Engineer: The target is the lambda repressor-like PtxR from Gammaproteobacteria: MSQNIFELFTDDPVEFNMKHLKAQLFMVLITLIRQKGWNQATAAHELSITKPRMSNLFKGYLDKFSIDALLHMLVRIGYKVDADFDPENKALPLVINLKKAML

The starting binder is an antibody Fv: VH: EVQLVQSGAEVKKPGSSVKVSCKASGYTFTLPAMNWVRQAPGQGLEWMGEINMFVGLPFYAQKFQGRVTITADKSTSTAYMELSSLRSEDTAVYYCARDEGDDDDDEERQYWGQGTTVTVSS VL: DIQMTQSPSSLSASVGDRVTITCRISENDDSELAWYQQKPGKAPKLLIYAADKLEDGVPSRFSGSGSGTDFTLTISSLQPEDFATYYCQHYDLGLWTFGQGTKLEIK

Structure prediction before any mutation:
């Protein structure tokens, strides 16, 4: 049986989809932070969070972070959030992009 | 209670590969990364790598880069560690381990598998 | 790469003694430091995390201290069941590094 891991934790489609998004943001953040080559102290400083909170991010404690907090961290490392809306594309009317910010 | 149960002992020839499994049982599969640690006879602990169980992204110790492959099967709550091109010095007990935090009080709990003995001999 | 050095590499002590084991790391990065106990034929057991926090279920005779590059595990009154090898461990963004271990023998 192949299914999304979060179907094992909740029957609520809202909670299920929000947890799924959160897990994807964790993966992106961890990957981008590792690409920077920072140690824990440096990463915490760059993201303006405590060292214990940085450790919780890398350990994968989803419930200790809001989606807002994860997006704030992505912006702090140099990304911006854009939305592209096309009401005529019925299958994909909205795309949320996370793009490296031009300096 | 969370338990980590590993696959049984193996005897391998030099140049072959070994794949050790670590099945988590108990509460939820939401726990953080699964780590792999080995210990050769009479030697200290040596970290090999980890995998994040949610996203399946491994991270390896530099010493094992290129020889170790760590994977996860979310549907069975099982992590795997495969070590290739085995040598006699790979004879060791191989452990899986993971951390579990308590959301309410920031306490950490850590769980270890029972260990899997891998013997590499001609 | 973090280098970690435990001292001593081995020691013998009597029941009731106060025992101190030290761990030195090569960089002061304020990262997490943990202490483990391992008995022969068993998996390691976490004793201390975050340098000085006692894991649930660990007897209060165990304590951790230190910061920067120098860390200490103390057993205030040694018991017969404390015969084991002890390891310090540094954690940095998913990377685990172990000290070489300290073997504690009870007379």
């Amino acid at each position: 049986m192949s299914q999304n891991i979060f179907e094992l934790f909740t029957d609520d489609p809202v909670e299920f989809n929000m947890k799924h998004l959160k897990a994807q943001l964790f993966m992106v953040l961890i990957t981008l932070i590792r690409q920077k080559g920072w140690n824990q102290a440096t990463a915490a400083h760059e993201l303006s969070i405590t060292k214990p909170r940085m450790s919780n991010l890398f350990k994968g404690y989803l419930d200790k972070f809001s989606i807002d907090a994860l997006l704030h961290m992505l912006v702090r490392i140099g990304y911006k959030v854009d939305a592209d809306f096309d009401p005529e594309n019925k299958a994909l009317p909205l795309v949320i992009n996370l793009k490296k910010a031009m300096l | 209670e969370v338990q980590l149960v590993q696959s049984g002992a193996e005897v391998k020839k030099p140049g072959s590969s070994v794949k050790v499994s670590c099945k988590a049982s108990g509460y939820t599969f939401t726990l953080p990364a699964m780590n792999w640690v080995r210990q050769a006879p009479g030697q200290g602990l040596e970290w090999m790598g980890e995998i994040n169980m949610f996203v399946g992204l491994p991270f390896y110790a530099q010493k094992f880069q290129g020889r170790v492959t760590i994977t996860a099967d979310k549907s069975t709550s099982t992590a795997y560690m495969e070590l290739s091109s085995l040598r006699s010095e790979d004879t060791a007990v191989y452990y899986c381990a993971r951390d579990e935090g308590d959301d309410d009080d920031d306490e950490e709990r850590q769980y270890w598998g029972q260990g899997t003995t891998v013997t590499v001999s001609s | 790469d973090i280098q970690m050095t435990q001292s001593p590499s081995s020691l013998s002590a009597s029941v009731g003694d106060r025992v101190t084991i030290t761990c030195r790391i090569s960089e002061n990065d304020d990262s997490e430091l943990a202490w483990y106990q391992q008995k022969p034929g068993k998996a390691p057991k976490l004793l201390i995390y975050a340098a000085d926090k006692l894991e649930d279920g660990v007897p209060s005779r165990f304590s951790g201290s230190g910061s920067g590059t120098d860390f200490t595990l103390t057993i205030s009154s040694l018991q017969p069941e404390d015969f084991a090898t002890y390891y310090c461990q540094h954690y940095d963004l998913g990377l685990w590094t172990f000290g070489q271990g300290t073997k504690l023998e009870i007379k």

Where does it sit?

Analyst: Every structure and binding outcome here is computed, not measured. Numbering is sequential along each chain, with HC and LC marking the binder's heavy and light chains; unprefixed residues are the target's.

The site is largely helical and rich in positive charge. HC E50 forms a salt bridge with R34, LC D30 with K51, and both HC E108 and LC E32 with K59. HC V55 and HC L57 cover M27, while LC L93 nestles among N39, Q40, M54 and F58. This design is the incumbent until a variant beats it.

Engineer: What does HC F54L do in CDR-H2?

Analyst: Predicted binding stays about the same, so the incumbent stands. Phenylalanine rests against I5 and F6. Leucine keeps F6 and reaches A23 and L62, while HC L31 picks up I5. One set of hydrophobic contacts seems to substitute for another.

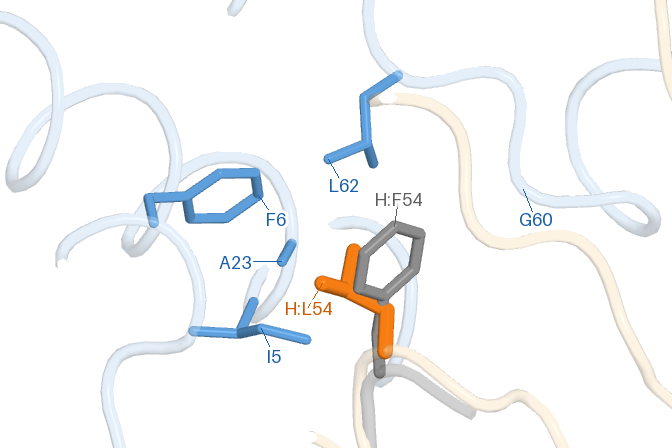
HC F54L is shown with I5, F6, A23 and L62, the old side chain in gray, the new one in orange and target residues in blue. Here and below, any dashes link polar atoms that lie close in one sampled model; the description keeps to bonds found in a majority of the models.

Engineer: And LC D29I, in CDR-L1?

Analyst: It has little effect on predicted binding and is not kept. Aspartate only grazes A41 and K51, and isoleucine finds no lasting partner. The pose shifts, letting HC D102 pair with K64 and HC D103 meet P52 and hydrogen-bond to S55, but with no net benefit.

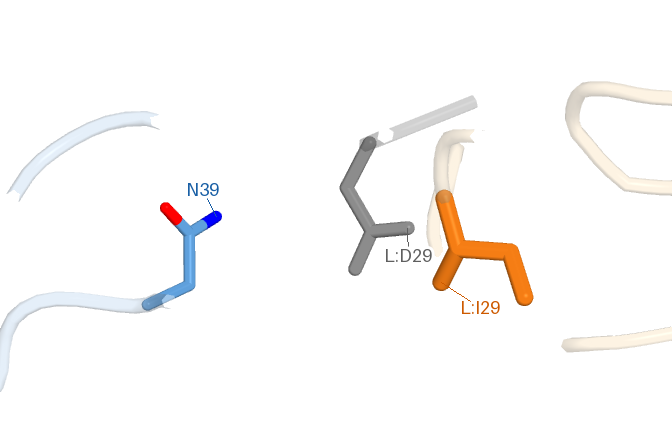
LC D29I is shown with target N39.

Engineer: How does HC F59R fare in CDR-H2?

Analyst: It is predicted to impair binding, so phenylalanine stays. Both side chains lie against R34, but arginine brings its own positive charge close to that of the target residue. Repulsion is the likely cost.

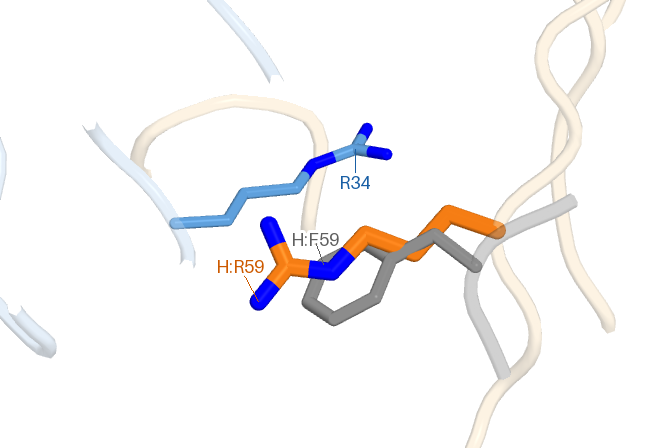
HC F59R is shown with target R34.

Engineer: What about LC D30Q, in CDR-L1?

Analyst: The modelled complex is about as stable as before, and the incumbent remains. Glutamine trades the salt bridge with K51 for a hydrogen bond and packing against the same lysine. A neutral polar partner apparently serves as well as a charged one here.

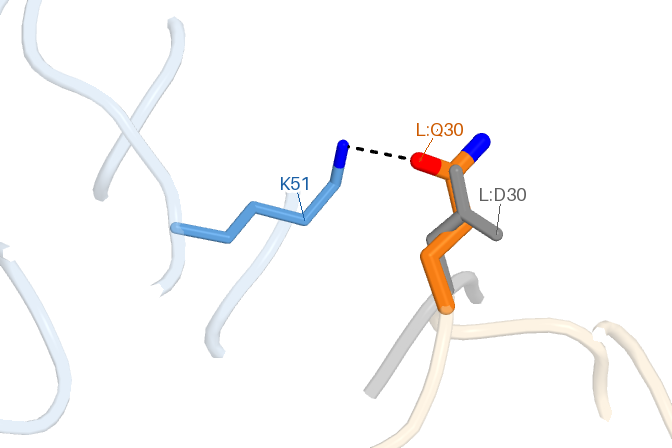
LC D30Q is shown with target K51.

Engineer: What happens with HC G101Y, in CDR-H3?

Analyst: This replacement is predicted to improve binding, and the variant becomes the incumbent. Glycine offers only a backbone hydrogen bond to Y61, whereas tyrosine lays its side chain against Y61 and K64. HC E108 also gains packing with Y61, and HC L31 with G60 and L62. An aromatic ring suits both another ring and a lysine's hydrocarbon stem, so it plausibly covers surface that glycine leaves bare.

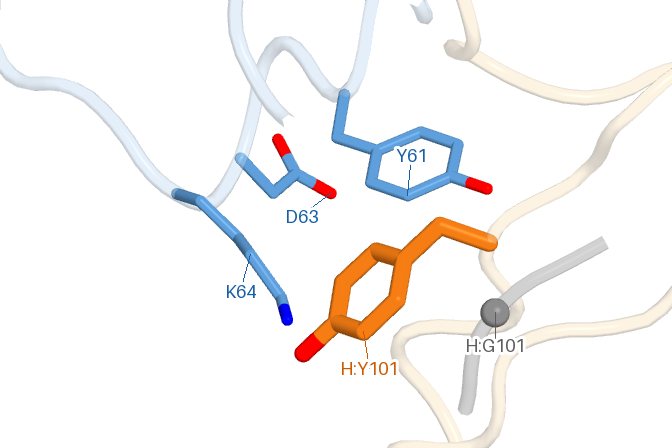
HC G101Y is shown with target Y61, D63 and K64.

Engineer: And HC Y27L, in CDR-H1?

Analyst: Binding is predicted to be essentially unchanged, so it is set aside. Tyrosine has no consistent contact with the target, while leucine reaches F9. That added hydrophobic contact seems to be worth little.

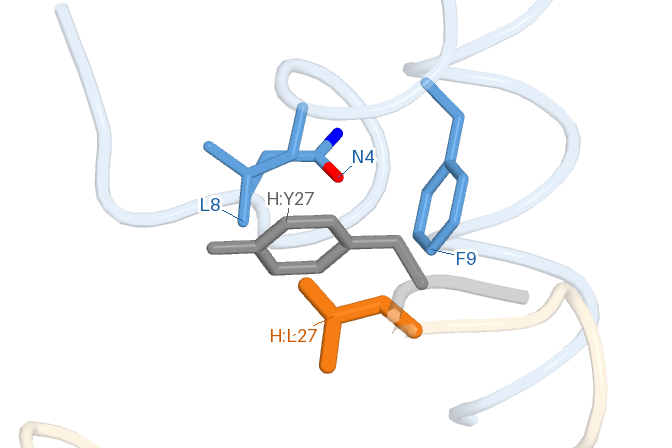
HC Y27L is shown with target N4, L8 and F9.

Engineer: What does HC V55I do in CDR-H2?

Analyst: It is neutral for predicted binding, and valine stays. Either branched side chain sits against M27. With isoleucine, HC L31 loses its own contact with that methionine, so the extra carbon may merely redistribute the packing.

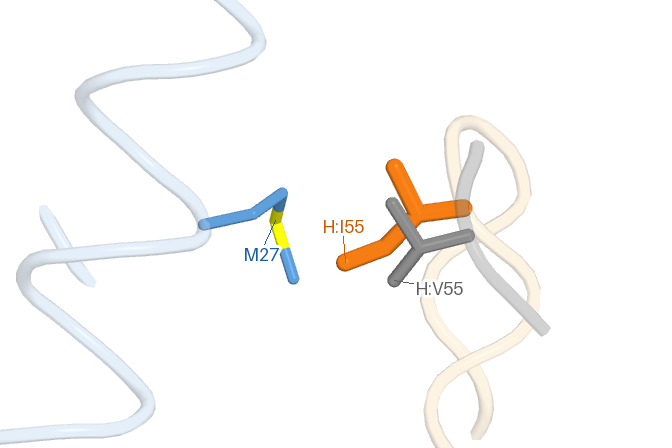
HC V55I is shown with target M27.

Engineer: How about HC N52Y, in the same loop?

Analyst: It is predicted to stabilize the complex and is carried forward. Asparagine touches M27; tyrosine instead lies against F26 and F58 and hydrogen-bonds to the backbone of F58. HC A33 gains a backbone-to-backbone hydrogen bond with K59, HC V55 meets A23, and HC L57 meets M27. In exchange, HC L31 loses M27 and its backbone bond to G60, and HC F54 loses H20. The likely attraction is a ring that matches aromatic neighbors while its hydroxyl can satisfy a backbone group.

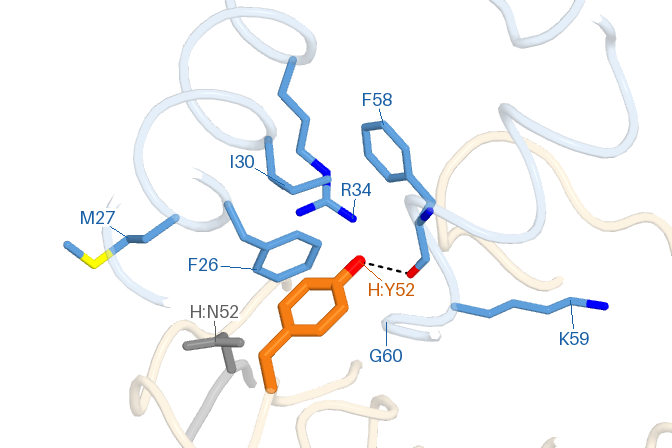
HC N52Y is shown with target F26, M27, I30 and F58.

Engineer: What if that position becomes leucine, HC Y52L?

Analyst: Predicted binding holds about level, and the incumbent keeps tyrosine. Leucine gives up the aromatic packing and hydrogen bond, only brushing I30, F58, K59 and G60. HC F54 gains G60 and LC Y91 gains S55, while LC E32 loses its salt bridge to K59. These contacts don't readily explain the tie, which tempers my reading of tyrosine: being more hydrophobic than asparagine may be enough.

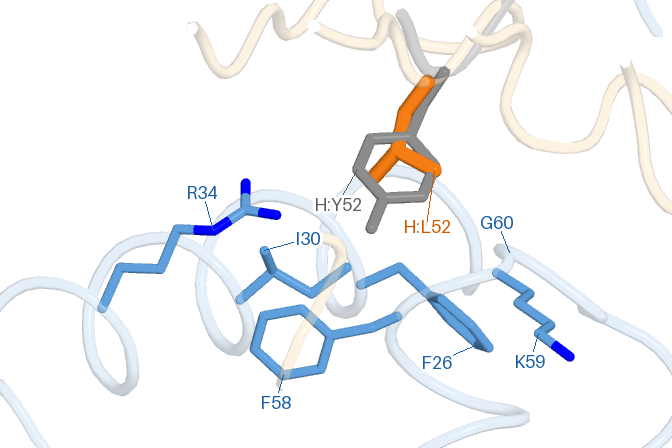
HC Y52L is shown with target F26, I30, F58, K59 and G60.

Engineer: What comes of HC F29L, in CDR-H1?

Analyst: No real change in binding is predicted, and it is not adopted. Phenylalanine contacts F9, whereas leucine has no regular partner; elsewhere LC Y91 gains S55. Contact with F9 again looks dispensable.

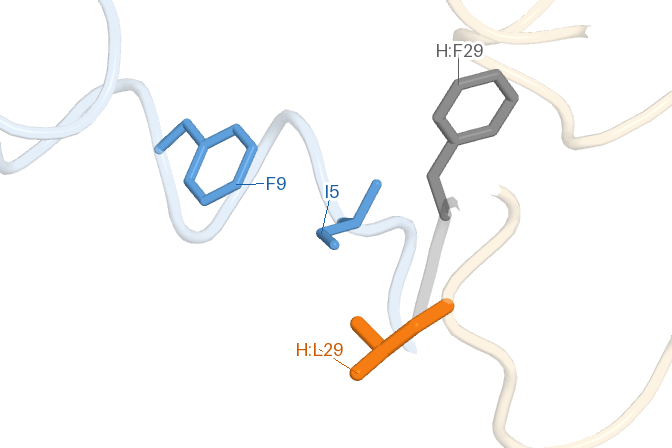
HC F29L is shown with target I5 and F9.

Engineer: And HC F29K together with HC L31G, in that loop?

Analyst: The pair is predicted to improve binding, and both enter the incumbent. HC K29 leaves F9 and only skims D63. HC L31 lightly touches G60 and L62, and glycine does likewise with K59 and G60. HC Y101 also loses a hydrogen bond to K64, so the contacts don't account for the gain. Removing hydrophobic bulk might let the loop settle differently, but neither replacement can be credited alone.

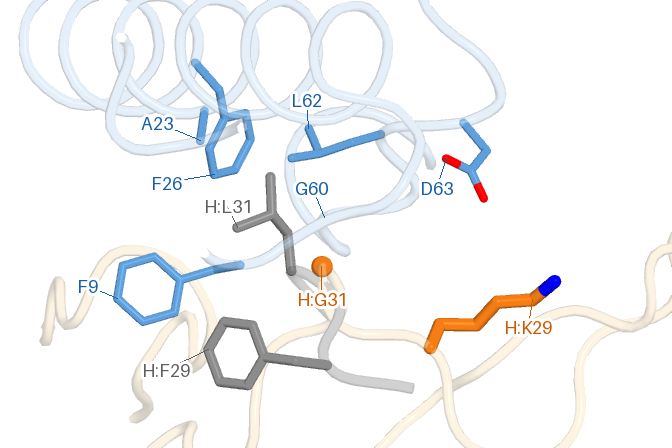
HC F29K and HC L31G are shown with target F9, G60, L62 and D63.

Engineer: How does HC L57N fare in CDR-H2?

Analyst: Modelled stability is much the same, so leucine remains. It covers M27 and I30, while asparagine keeps only M27, and LC E32 gains a hydrogen bond to Q40. This position seems able to accept a polar side chain.

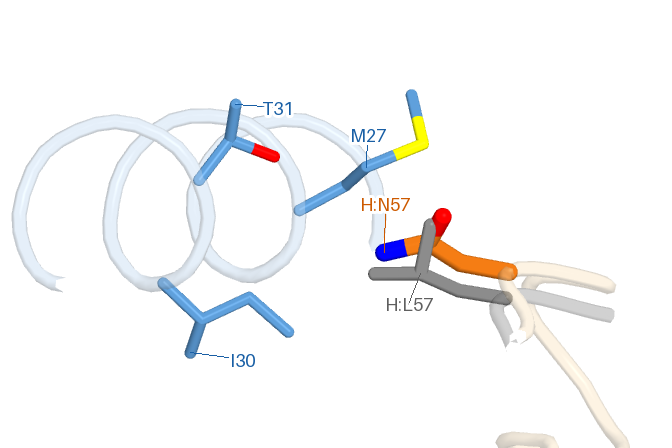
HC L57N is shown with target M27, I30 and T31.

Engineer: What about HC F59L in CDR-H2 with HC E108R in CDR-H3?

Analyst: Together they leave predicted binding about where it is, and neither is kept. Leucine preserves the packing against R34. Arginine loses glutamate's salt bridge to K59 and its hydrogen bond and packing with Y61, and puts positive charge near K59. LC L93 also loses a backbone hydrogen bond to R34. The contacts suggest a penalty that doesn't appear, and whether one replacement offsets the other is unknown.

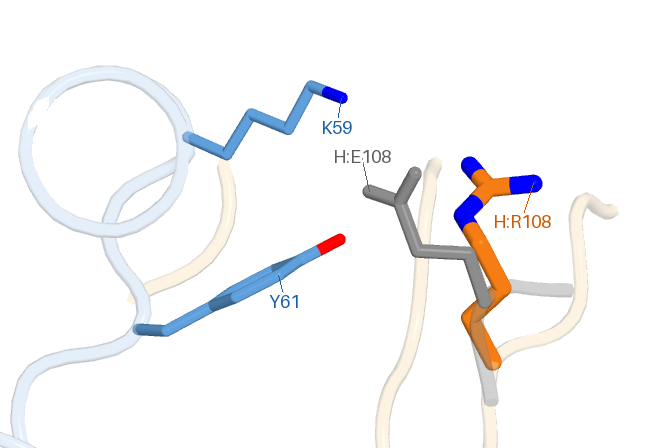
HC E108R is shown with target K59 and Y61.

Engineer: What does LC Y91F do in CDR-L3?

Analyst: It makes little difference to predicted binding, and the incumbent stands. Tyrosine leans on K59, while phenylalanine touches S55 and F58 as well. The hydroxyl appears unnecessary, and the wider packing brings no clear advantage.

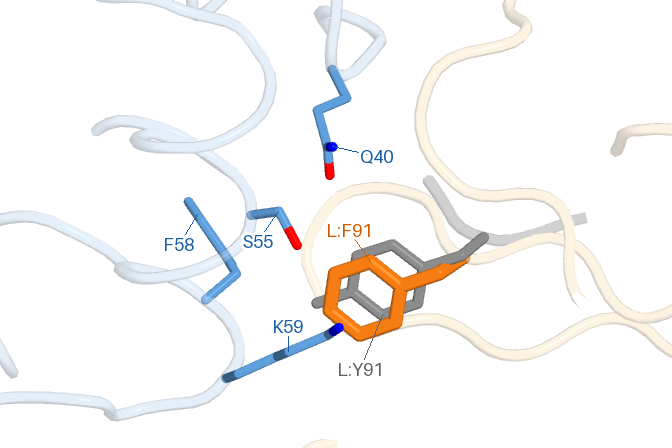
LC Y91F is shown with target Q40, S55, F58 and K59.

Engineer: And LC D92L with LC L93M, just along that loop?

Analyst: This variant is predicted to destabilize the complex and is dropped. LC D92 rests on N39 and hydrogen-bonds to the Q40 backbone; leucine, lacking a polar side chain, simply touches Q40. At LC 93, methionine keeps the backbone bond to R34 and the packing with N39, Q40 and F58, but loses M54 and the backbone bond to Q40. Lost polar anchoring, a poorer hydrophobic fit or both could be responsible.

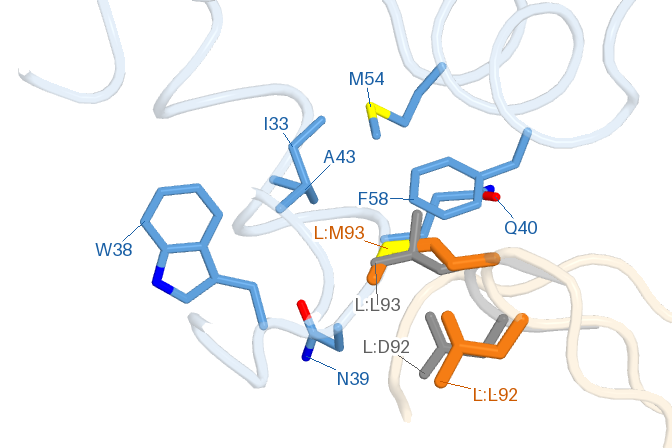
LC D92L and LC L93M are shown with target N39, Q40, M54 and F58.

Engineer: What happens with HC F59Y, in CDR-H2?

Analyst: The prediction is for similar binding, so phenylalanine is retained. Tyrosine lies against R34 just as phenylalanine does, with no new bond from its hydroxyl. That fits a position needing mainly an uncharged surface.

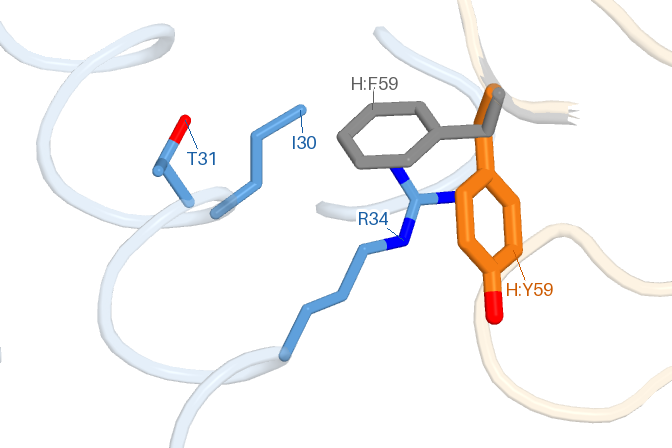
HC F59Y is shown with target I30, T31 and R34.

Engineer: How about HC F54M with HC F59W, both in that loop?

Analyst: Computed stability barely moves, and the incumbent stays. HC F54 now contacts A23, and methionine extends this to F26 and L62. Tryptophan keeps the contact with R34. Both positions seem to accommodate varied hydrophobic shapes.

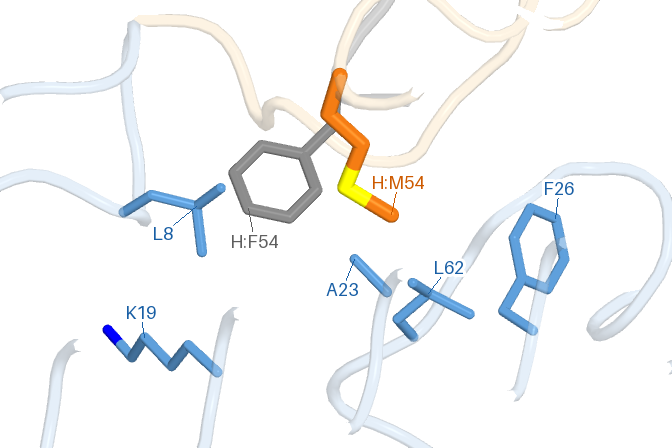
HC F54M is shown with target A23, F26 and L62.

Engineer: And HC A33D in CDR-H1 with LC L93F in CDR-L3?

Analyst: They are predicted to impair binding severely, and both are rejected. Alanine's backbone hydrogen bond with K59 disappears, leaving aspartate only grazing F58 and K59. Phenylalanine at LC 93 keeps N39, F58 and the backbone bond to R34, but leaves Q40 and M54 to lie against R34, G37 and W38. HC P32 also loses Y61, and HC D106 its salt bridge to K64. Larger side chains may disturb a close fit at either position, but their effects can't be separated.

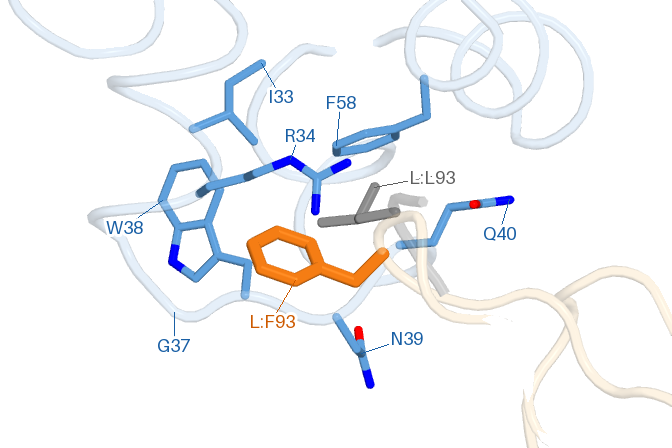
LC L93F is shown with target R34, G37, W38, N39, Q40 and F58.

Engineer: Which design comes out best overall?

Analyst: The one carrying HC F29K, HC L31G, HC N52Y and HC G101Y. Together these are predicted to improve binding greatly over the start, with a confidently modelled interface. Its sequence is: VH: EVQLVQSGAEVKKPGSSVKVSCKASGYTKTGPAMNWVRQAPGQGLEWMGEIYMFVGLPFYAQKFQGRVTITADKSTSTAYMELSSLRSEDTAVYYCARDEYDDDDDEERQYWGQGTTVTVSS VL: DIQMTQSPSSLSASVGDRVTITCRISENDDSELAWYQQKPGKAPKLLIYAADKLEDGVPSRFSGSGSGTDFTLTISSLQPEDFATYYCQHYDLGLWTFGQGTKLEIK

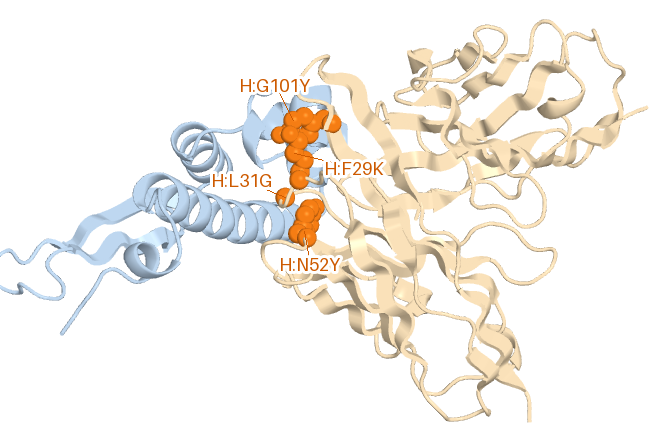
The whole final complex is shown with the target in pale blue, the binder in pale orange and side chains that differ from the start as orange spheres.

Engineer: What does this target want from a binder?

Analyst: The predictions favor covering its aromatic surfaces: tyrosine at HC 101 against Y61 and K64, and tyrosine at HC 52 against F26 and F58, though leucine there does about as well. They also favor lysine at HC 29 paired with glycine at HC 31, for unclear reasons. Beside R34, HC 59 does best with an uncharged aromatic or aliphatic side chain, and arginine is to be avoided.

They favor keeping a small alanine at HC 33 by the K59 backbone, aspartate at LC 92 by Q40, and leucine at LC 93 reaching M54 and F58, although that evidence comes from paired replacements. Acidic residues complement the target's lysines, but the salt bridges from LC 30 and HC 108 appear negotiable. Extra packing toward F9 brings no predicted reward.